Designing a minibinder for an FHA domain-containing protein

The target is an FHA domain-containing protein from Actinomycetota.

Target sequence, possibly one domain of the protein: MAFISKKSPEDQAQAAAEKERKRKEAEEKQQTERLERDRRAFLATPVGQARQCFEQGDLLYQCSLNVMSQQAIIVKMVGSTTTKQTTDPVVVLNAVCREGWELVNGSFVFVEQGQQSRDKFMSSGQNVAIKGETLGYYLFKRCEANRHEA

Starting binder: MSFFSNKAKKKGKTLIRIALGIIKFNDNTFILGSNVQKGKKPPQPVFSKVVKKSELEKALKESFKKMKKISGDKELVKELKKEVKEFLKKIN

In silico complex, binder last:
């Protein structure tokens, strides 16, 4: 006991109070960082961008959504498709409209990421397998009547 | 409900790609988009319009006609047309 430094009850209470204050400080900082991260994540979405564009007075808004990924497509005589992942954009498009926008037009573009030669898949001399993504591009015009306040 | 498809075929040294998308936005409103790409040039838009359900089949017919003319490949467009017909059955 004499080898170990003794703290008075007042010193122990002060140390406990300091520990608790630092803990609350860390919790508040952590919460602030989470909220800022969540805000940035939302603003990066098409709906978040639509809200930001509306609030800054824009007359038009355009976004793009990946609506199909084709990860491996073996194109034979009839162009068979082997693997794809699709996303229905309707939920997102409606959410954009609720931010004060009206859908004017939409178009779709296949963005090629690569081709695989017939030598890699088949010796039959058929068409080449093609990999890529299909992007939808959507144009909206300002429509204040569509905006619903939370 | 959505439909997206693209078909590709090599004609000599030139790769020909046709693409078409249909989005059922609601019971009465559809988004139709289509394009043709020849070789390494950017895709050429063929049709891009928001259409009513009553106009959808007419718009598709017009889009297929233009795709045939621009692509120069009636059989590739016919393959795409078969897939679209199957999709239309699902949304009825």
């Amino acid at each position: 006991m004499a080898f170990i430094s003794k703290k008075s009850p007042e010193d122990q209470a002060q140390a406990a109070a300091e520990k608790e204050r630092k803990r609350k400080e860390a919790e508040e900082k952590q919460q602030t960082e989470r909220l800022e991260r969540d805000r940035r994540a939302f603003l990066a979405t098409p709906v978040g961008q639509a809200r930001q564009c509306f609030e800054q007075g824009d007359l038009l808004y355009q976004c793009s959504l990946n609506v199909m990924s084709q990860q491996a497509i073996i194109v034979k005589m009839v162009g068979s498709t082997t693997t794809k992942q699709t996303t229905d954009p309707v939920v997102v498009l409606n959410a954009v409209c609720r931010e004060g926008w009206e859908l004017v037009n939409g178009s779709f573009v296949f963005v090629e990421q690569g081709q695989q030669s017939r030598d890699k898949f088949m010796s039959s001399g058929q068409n080449v397998a093609i990999k890529g993504e299909t992007l939808g591009y959507y144009l909206f015009k300002r429509c204040e009547a569509n905006r619903h306040e939370a | 409900m959505s439909f997206f498809s693209n078909k590709a075929k090599k004609k000599g040294k030139t790769l020909i790609r046709i693409a078409l998308g249909i989005i059922k936005f609601n019971d009465n409103t559809f988004i139709l988009g289509s394009n043709v790409q020849k070789g390494k040039k950017p895709p050429q838009p063929v049709f891009s319009k928001v259409v009513k359900k009553s106009e959808l089949e007419k718009a598709l017919k017009e889009s297929f006609k233009k795709m045939k003319k621009i692509s120069g490949d009636k059989e590739l467009v016919k393959e795409l047309k078969k897939e679209v017909k199957e999709f239309l059955k699902k949304i009825n």

All structures and binding effects described here are computed, not measured.

Trial 1 edits the binder's first strand with F3L and K10I, where neither original residue has a steady contact with the target. The modelled interface improves, and the pair becomes the baseline. I10 packs against target I74, F121, M122 and V128, while L3 only grazes target K84. Binder E83 also gains a salt bridge to K84. Replacing a charged side chain with a hydrocarbon beside a nonpolar patch probably helps most, though neither edit is tested alone.

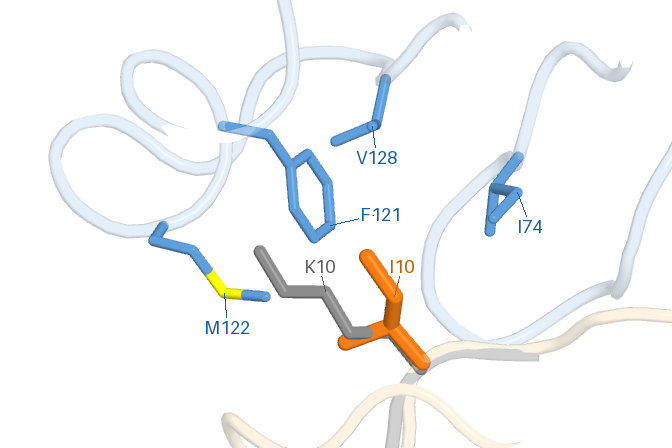
K10I beside target I74, F121, M122 and V128, with the old binder overlaid on the new pose, the old side chain gray, the new one orange and target residues blue. Each close-up shows one of several predicted models, with close polar atoms joined by dashes; the text goes by what most predictions agree on, which may be fewer bonds.

Trial 2 combines F25Y and P43N. Binder F25, on the second strand, rests on target L93, N94 and L103, and P43, in a loop, brushes target V109 and F110. The design comes out behind in the prediction and is set aside. N43 keeps the same light contacts, but Y25 only skims the patch that phenylalanine packed against. Its hydroxyl may sit poorly among the leucines.

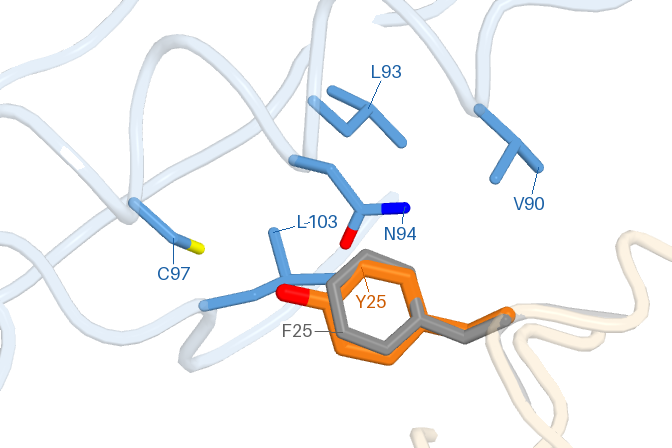
F25Y with target V90, L93, N94, C97 and L103.

Trial 3 makes G21N on the binder's second strand and I31L on its third. G21 hardly reaches target F108, and I31 lies against target L103 and G106. The pair is computed to be favorable and joins the baseline. N21 now packs on F108, and L31 contacts G106, F108 and Y138. Both edits plausibly help cover the aromatic face of the target's strands.

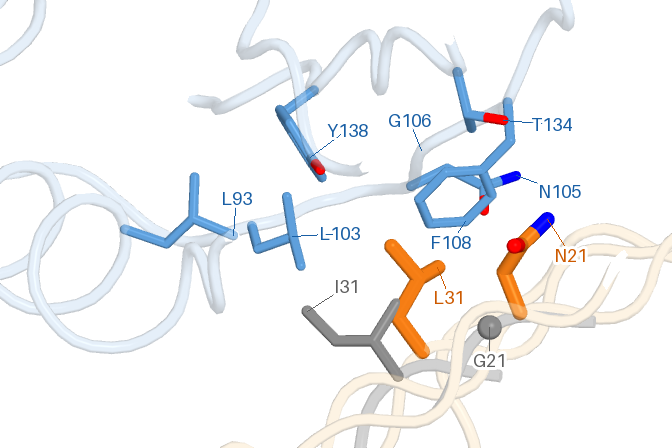
I31L and G21N with target L103, G106, F108 and Y138.

Trial 4 tests F4L and R17A. Binder F4, on the first strand, nestles among target V67, M68, T86, P89 and F108, with a backbone hydrogen bond to target K84. Binder R17, on the second strand, leans on target F110. The modelled interface deteriorates sharply, and the edits are dropped. No reliable pose emerges, so shrinking two packing side chains is only a possible explanation.

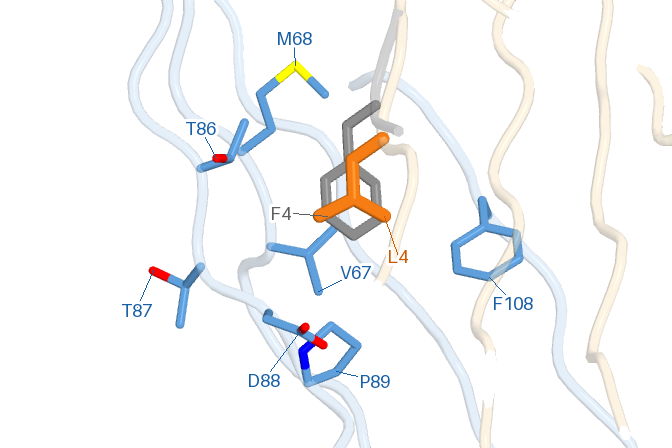
F4L with target V67, M68, T86, P89 and F108.

Trial 5 pairs F4M, at that same nonpolar site, with N35H on the third strand, where binder N35 hydrogen bonds to the backbone of target F108. These edits are expected to reduce affinity greatly and are not kept. M4 retains most of the ring's contacts but loses P89, and H35 merely brushes F108 and F110. The missing hydrogen bond and a more flexible side chain at position 4 may both contribute.

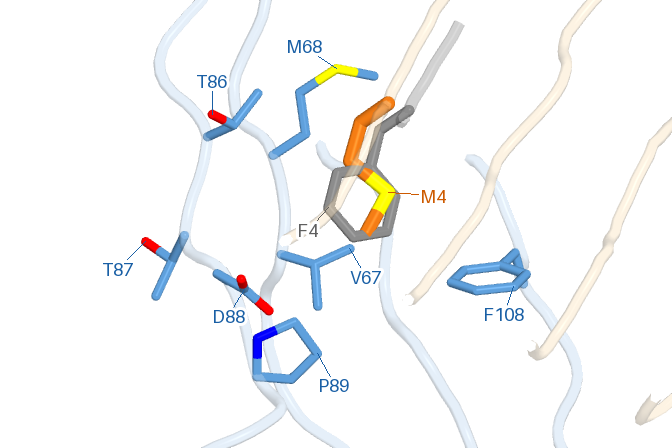
F4M with target V67, M68, T86, P89 and F108.

Trial 6 brings F4W together with K7Q. Binder F4 occupies the site around target V67 and P89, while K7, further along the strand, has no lasting contact. The result is computed to be unfavorable, so the baseline stands. W4 loses target T86 and the backbone bond to K84, and Q7 just reaches target G79 and S80. Binder S2 loses a hydrogen bond to target D88, and the E83 salt bridge disappears. The larger ring may displace the start of the strand.

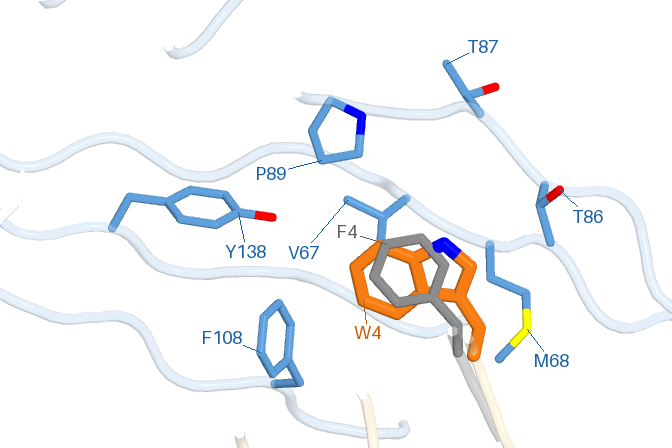
F4W with target V67, M68, T86, P89 and F108.

Trial 7 makes N6V and N21T, replacing binder asparagines that lie against target F110 and F108, respectively. The design falls far behind in the prediction and is discarded. V6 leaves F110 and forms a backbone hydrogen bond to target T81, while T21 stays on F108. The first strand may have shifted, but these contacts do not explain so large a loss.

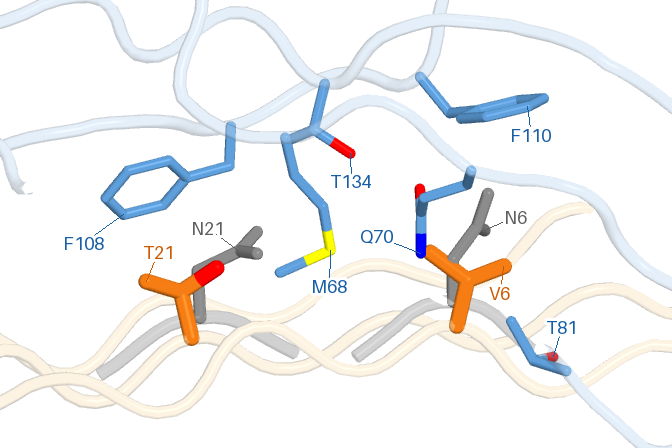
N6V and N21T with target M68, Q70, T81, F108 and F110.

Trial 8 combines F25R and E83D. Binder F25 covers target L93 and L103, and E83, on the second helix, forms the salt bridge with target K84. The pair is computed to be strongly unfavorable and is rejected. The model settles on no dependable pose. A charge against leucines could be costly, and the shorter aspartate might not reach the lysine.

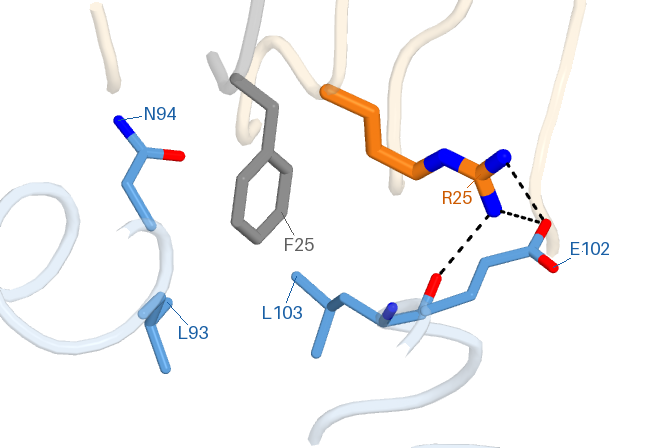
F25R with target L93, N94, E102 and L103.

Trial 9 introduces A8L and F25L. Binder A8, on the first strand, sits against target I130, and F25 against target L93 and L103. The design comes out ahead in the prediction and becomes the baseline. L8 lightly touches target Q70, A72, I74, S80 and I130. L25 packs on L103 and adds a backbone hydrogen bond to target N94. Binder N6 gains a backbone bond to target Q70 and S2 packs on D88, although F4 loses F108. The two leucines may let the strands seat more closely.

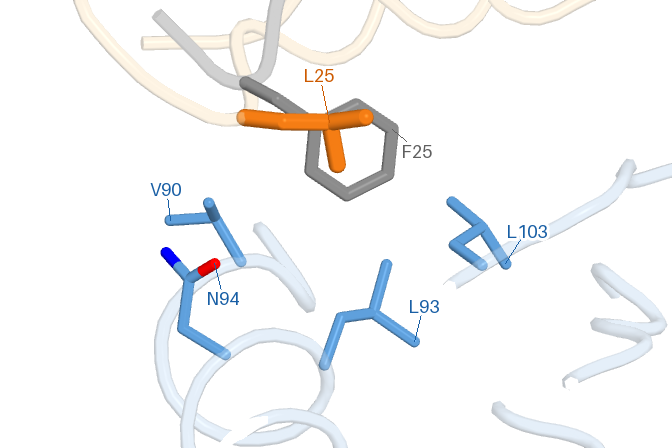
F25L with target V90, L93, N94 and L103.

Trial 10 tries F4W with L15K. Binder F4 now contacts target V67, M68, T86 and P89, and L15, on the second strand, packs against target R118 and I130. The modelled interface deteriorates markedly, and neither edit is retained. K15 trades that packing for a salt bridge to target E112 and a hydrogen bond to Q115. W4 reaches target F108 and T134 but loses T86 and the backbone bond to K84, while binder N6 loses its backbone bond to Q70. The new polar contacts apparently cannot offset these losses.

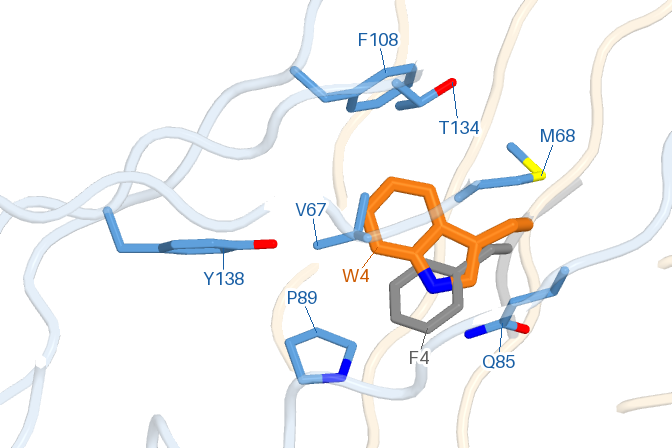
F4W with target V67, M68, P89, F108 and T134.

Trial 11 makes F4W, in the same site, alongside A19L, where the binder's second strand has no steady contact. The combination is expected to reduce affinity substantially, leaving the baseline unchanged. L19 gains packing on target F108, V109 and F110, but W4 loses M68 and T86, and binder M1 and S2 lose their backbone bonds to target D88. Added packing seems a poor exchange for a loosened N-terminus.

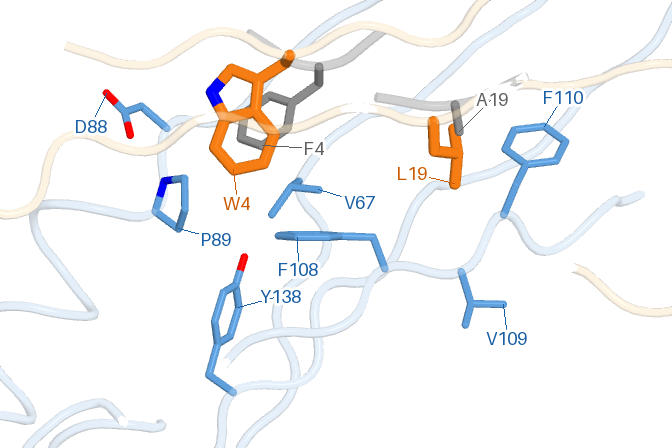
F4W and A19L with target V67, D88, P89, F108, V109 and F110.

Trial 12 tests L25Y and E83K. Binder L25 contacts target N94 and L103, and E83 pairs with target K84. The design lands well behind in the prediction and is dropped. Y25 preserves the leucine's contacts, whereas K83 has no steady partner. Binder M1 and F4 also lose backbone bonds. Repulsion from K84 is a plausible cause, though tyrosine at 25 also featured in an earlier predicted loss.

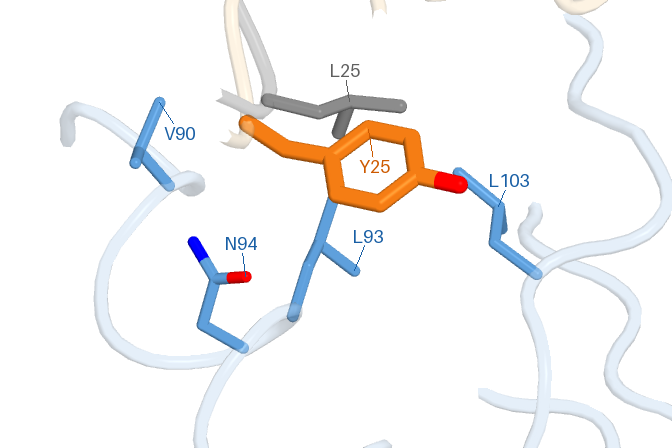
L25Y with target V90, L93, N94 and L103.

Trial 13 couples F4W with I23V. Binder I23, on the second strand, packs against target P89, V90, L93, F108 and Y138, sharing P89 with F4. The edits are computed to be highly unfavorable and are set aside. With no trustworthy pose, the cause is uncertain, but valine could leave a gap while tryptophan crowds the neighboring site.

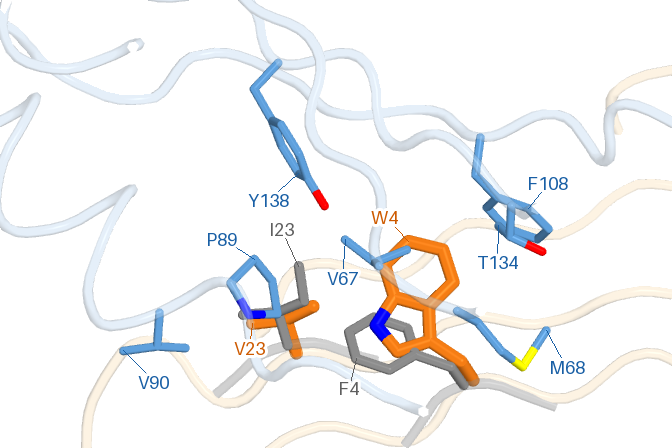
F4W and I23V with target V67, M68, P89, V90, F108 and Y138.

Trial 14 makes R17K and L25M, where the binder touches target F110 and target N94 and L103, respectively. The modelled interface deteriorates severely, so the baseline holds. Both new residues keep the old contacts, with K17 adding a salt bridge to target E112 and M25 adding L93. The local contacts therefore do not explain the result, although binder M1 and S2 lose their hydrogen bonds to target D88.

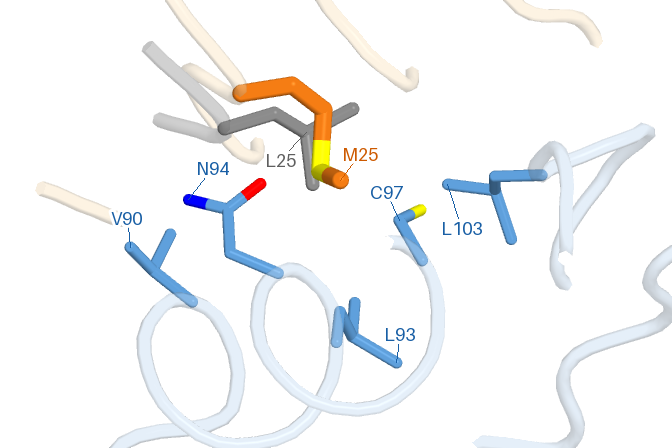
L25M with target V90, L93, N94, C97 and L103.

Trial 15 pairs N6H with K13E. Binder N6 packs on target M68 and Q70 and hydrogen bonds to Q70 through both backbone and side chain. Binder K13, in a loop, grazes target M122. The pair is expected to reduce affinity considerably and is not adopted. H6 keeps one bond to Q70 and reaches T81 and F110, but loses M68 and the backbone bond. E13 has no steady contact, and the N-terminal backbone bonds to D88 vanish. The bulkier histidine may unseat the strand.

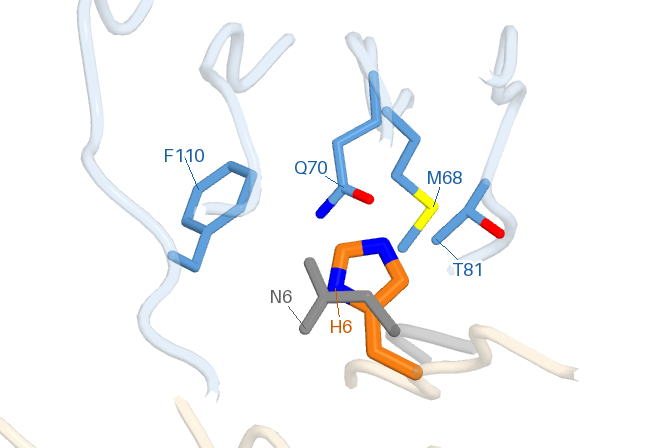
N6H with target M68, Q70, T81 and F110.

Trial 16 combines F4Y and S48T. Binder F4 sits among target V67, M68, T86 and P89, while S48, on the fourth strand, hydrogen bonds to target N105 and the backbone of G106. The design comes out far behind in the prediction and is discarded. Its pose is too uncertain to interpret, though an extra hydroxyl or methyl group might crowd either site.

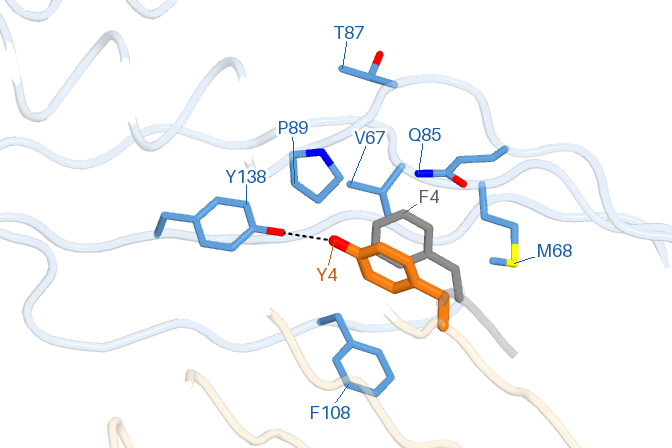
F4Y with target V67, M68, P89, F108 and Y138.

Trial 17 makes R17K and I23M. Binder R17 rests on target F110, and I23 on target P89, V90, L93, F108 and Y138. The outcome is computed to be very unfavorable, and the edits are not kept. K17 stays on F110, but M23 loses F108. Binder N6 gains a hydrogen bond to target T134, while M1 and S2 lose their backbone bonds to D88. Flexible methionine may fill this site less well than branched isoleucine.

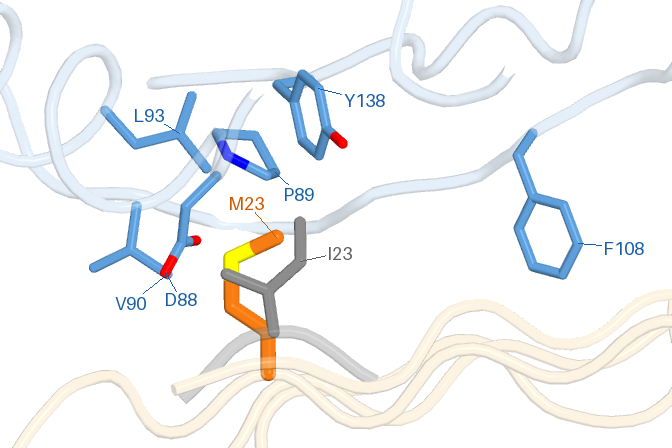
I23M with target D88, P89, V90, L93, F108 and Y138.

The best design overall is the one from trial 9, carrying F3L, A8L, K10I, G21N, F25L and I31L. It comes out far ahead of the start in the prediction, with a confidently modelled interface.

Final binder: MSLFSNKLKIKGKTLIRIALNIIKLNDNTFLLGSNVQKGKKPPQPVFSKVVKKSELEKALKESFKKMKKISGDKELVKELKKEVKEFLKKIN

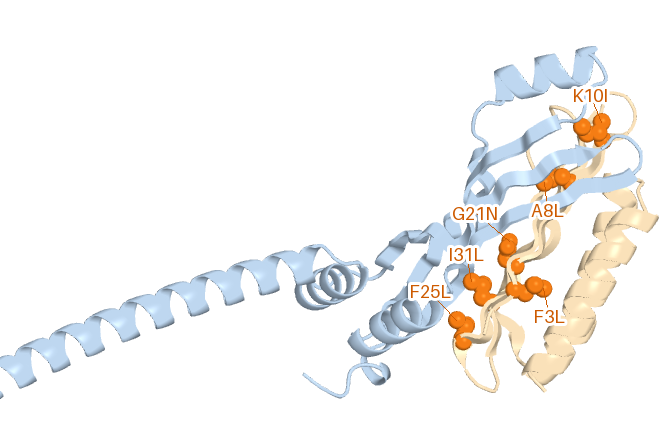
The whole final complex, with the target pale blue, the binder pale orange and side chains that differ from the start as orange spheres.

The predictions favor binder strands that lay well-fitted nonpolar side chains across this target. Binder I10 covers target I74, M122 and V128, L15 meets R118 and I130, and L25 rests on L103. Around target F108 and Y138, the favored binder residues are I23 and L31, with N21 also on F108 and R17 on nearby F110. Binder position 4, against target V67, M68, T86 and P89, appears to want phenylalanine, since every design with leucine, methionine, tyrosine or tryptophan there falls behind.

The predictions also favor preserving the polar anchors: binder M1 and S2 to target D88, N6 to Q70, N35 to the F108 backbone, S48 to N105 and G106, and E83 to K84. They argue against charges at binder positions 15 and 25, resizing I23, and gaining local contacts at the expense of the first strand's backbone bonds, whose loss accompanies many of the large predicted setbacks. Because every trial changes two residues, these preferences for individual positions remain inferences.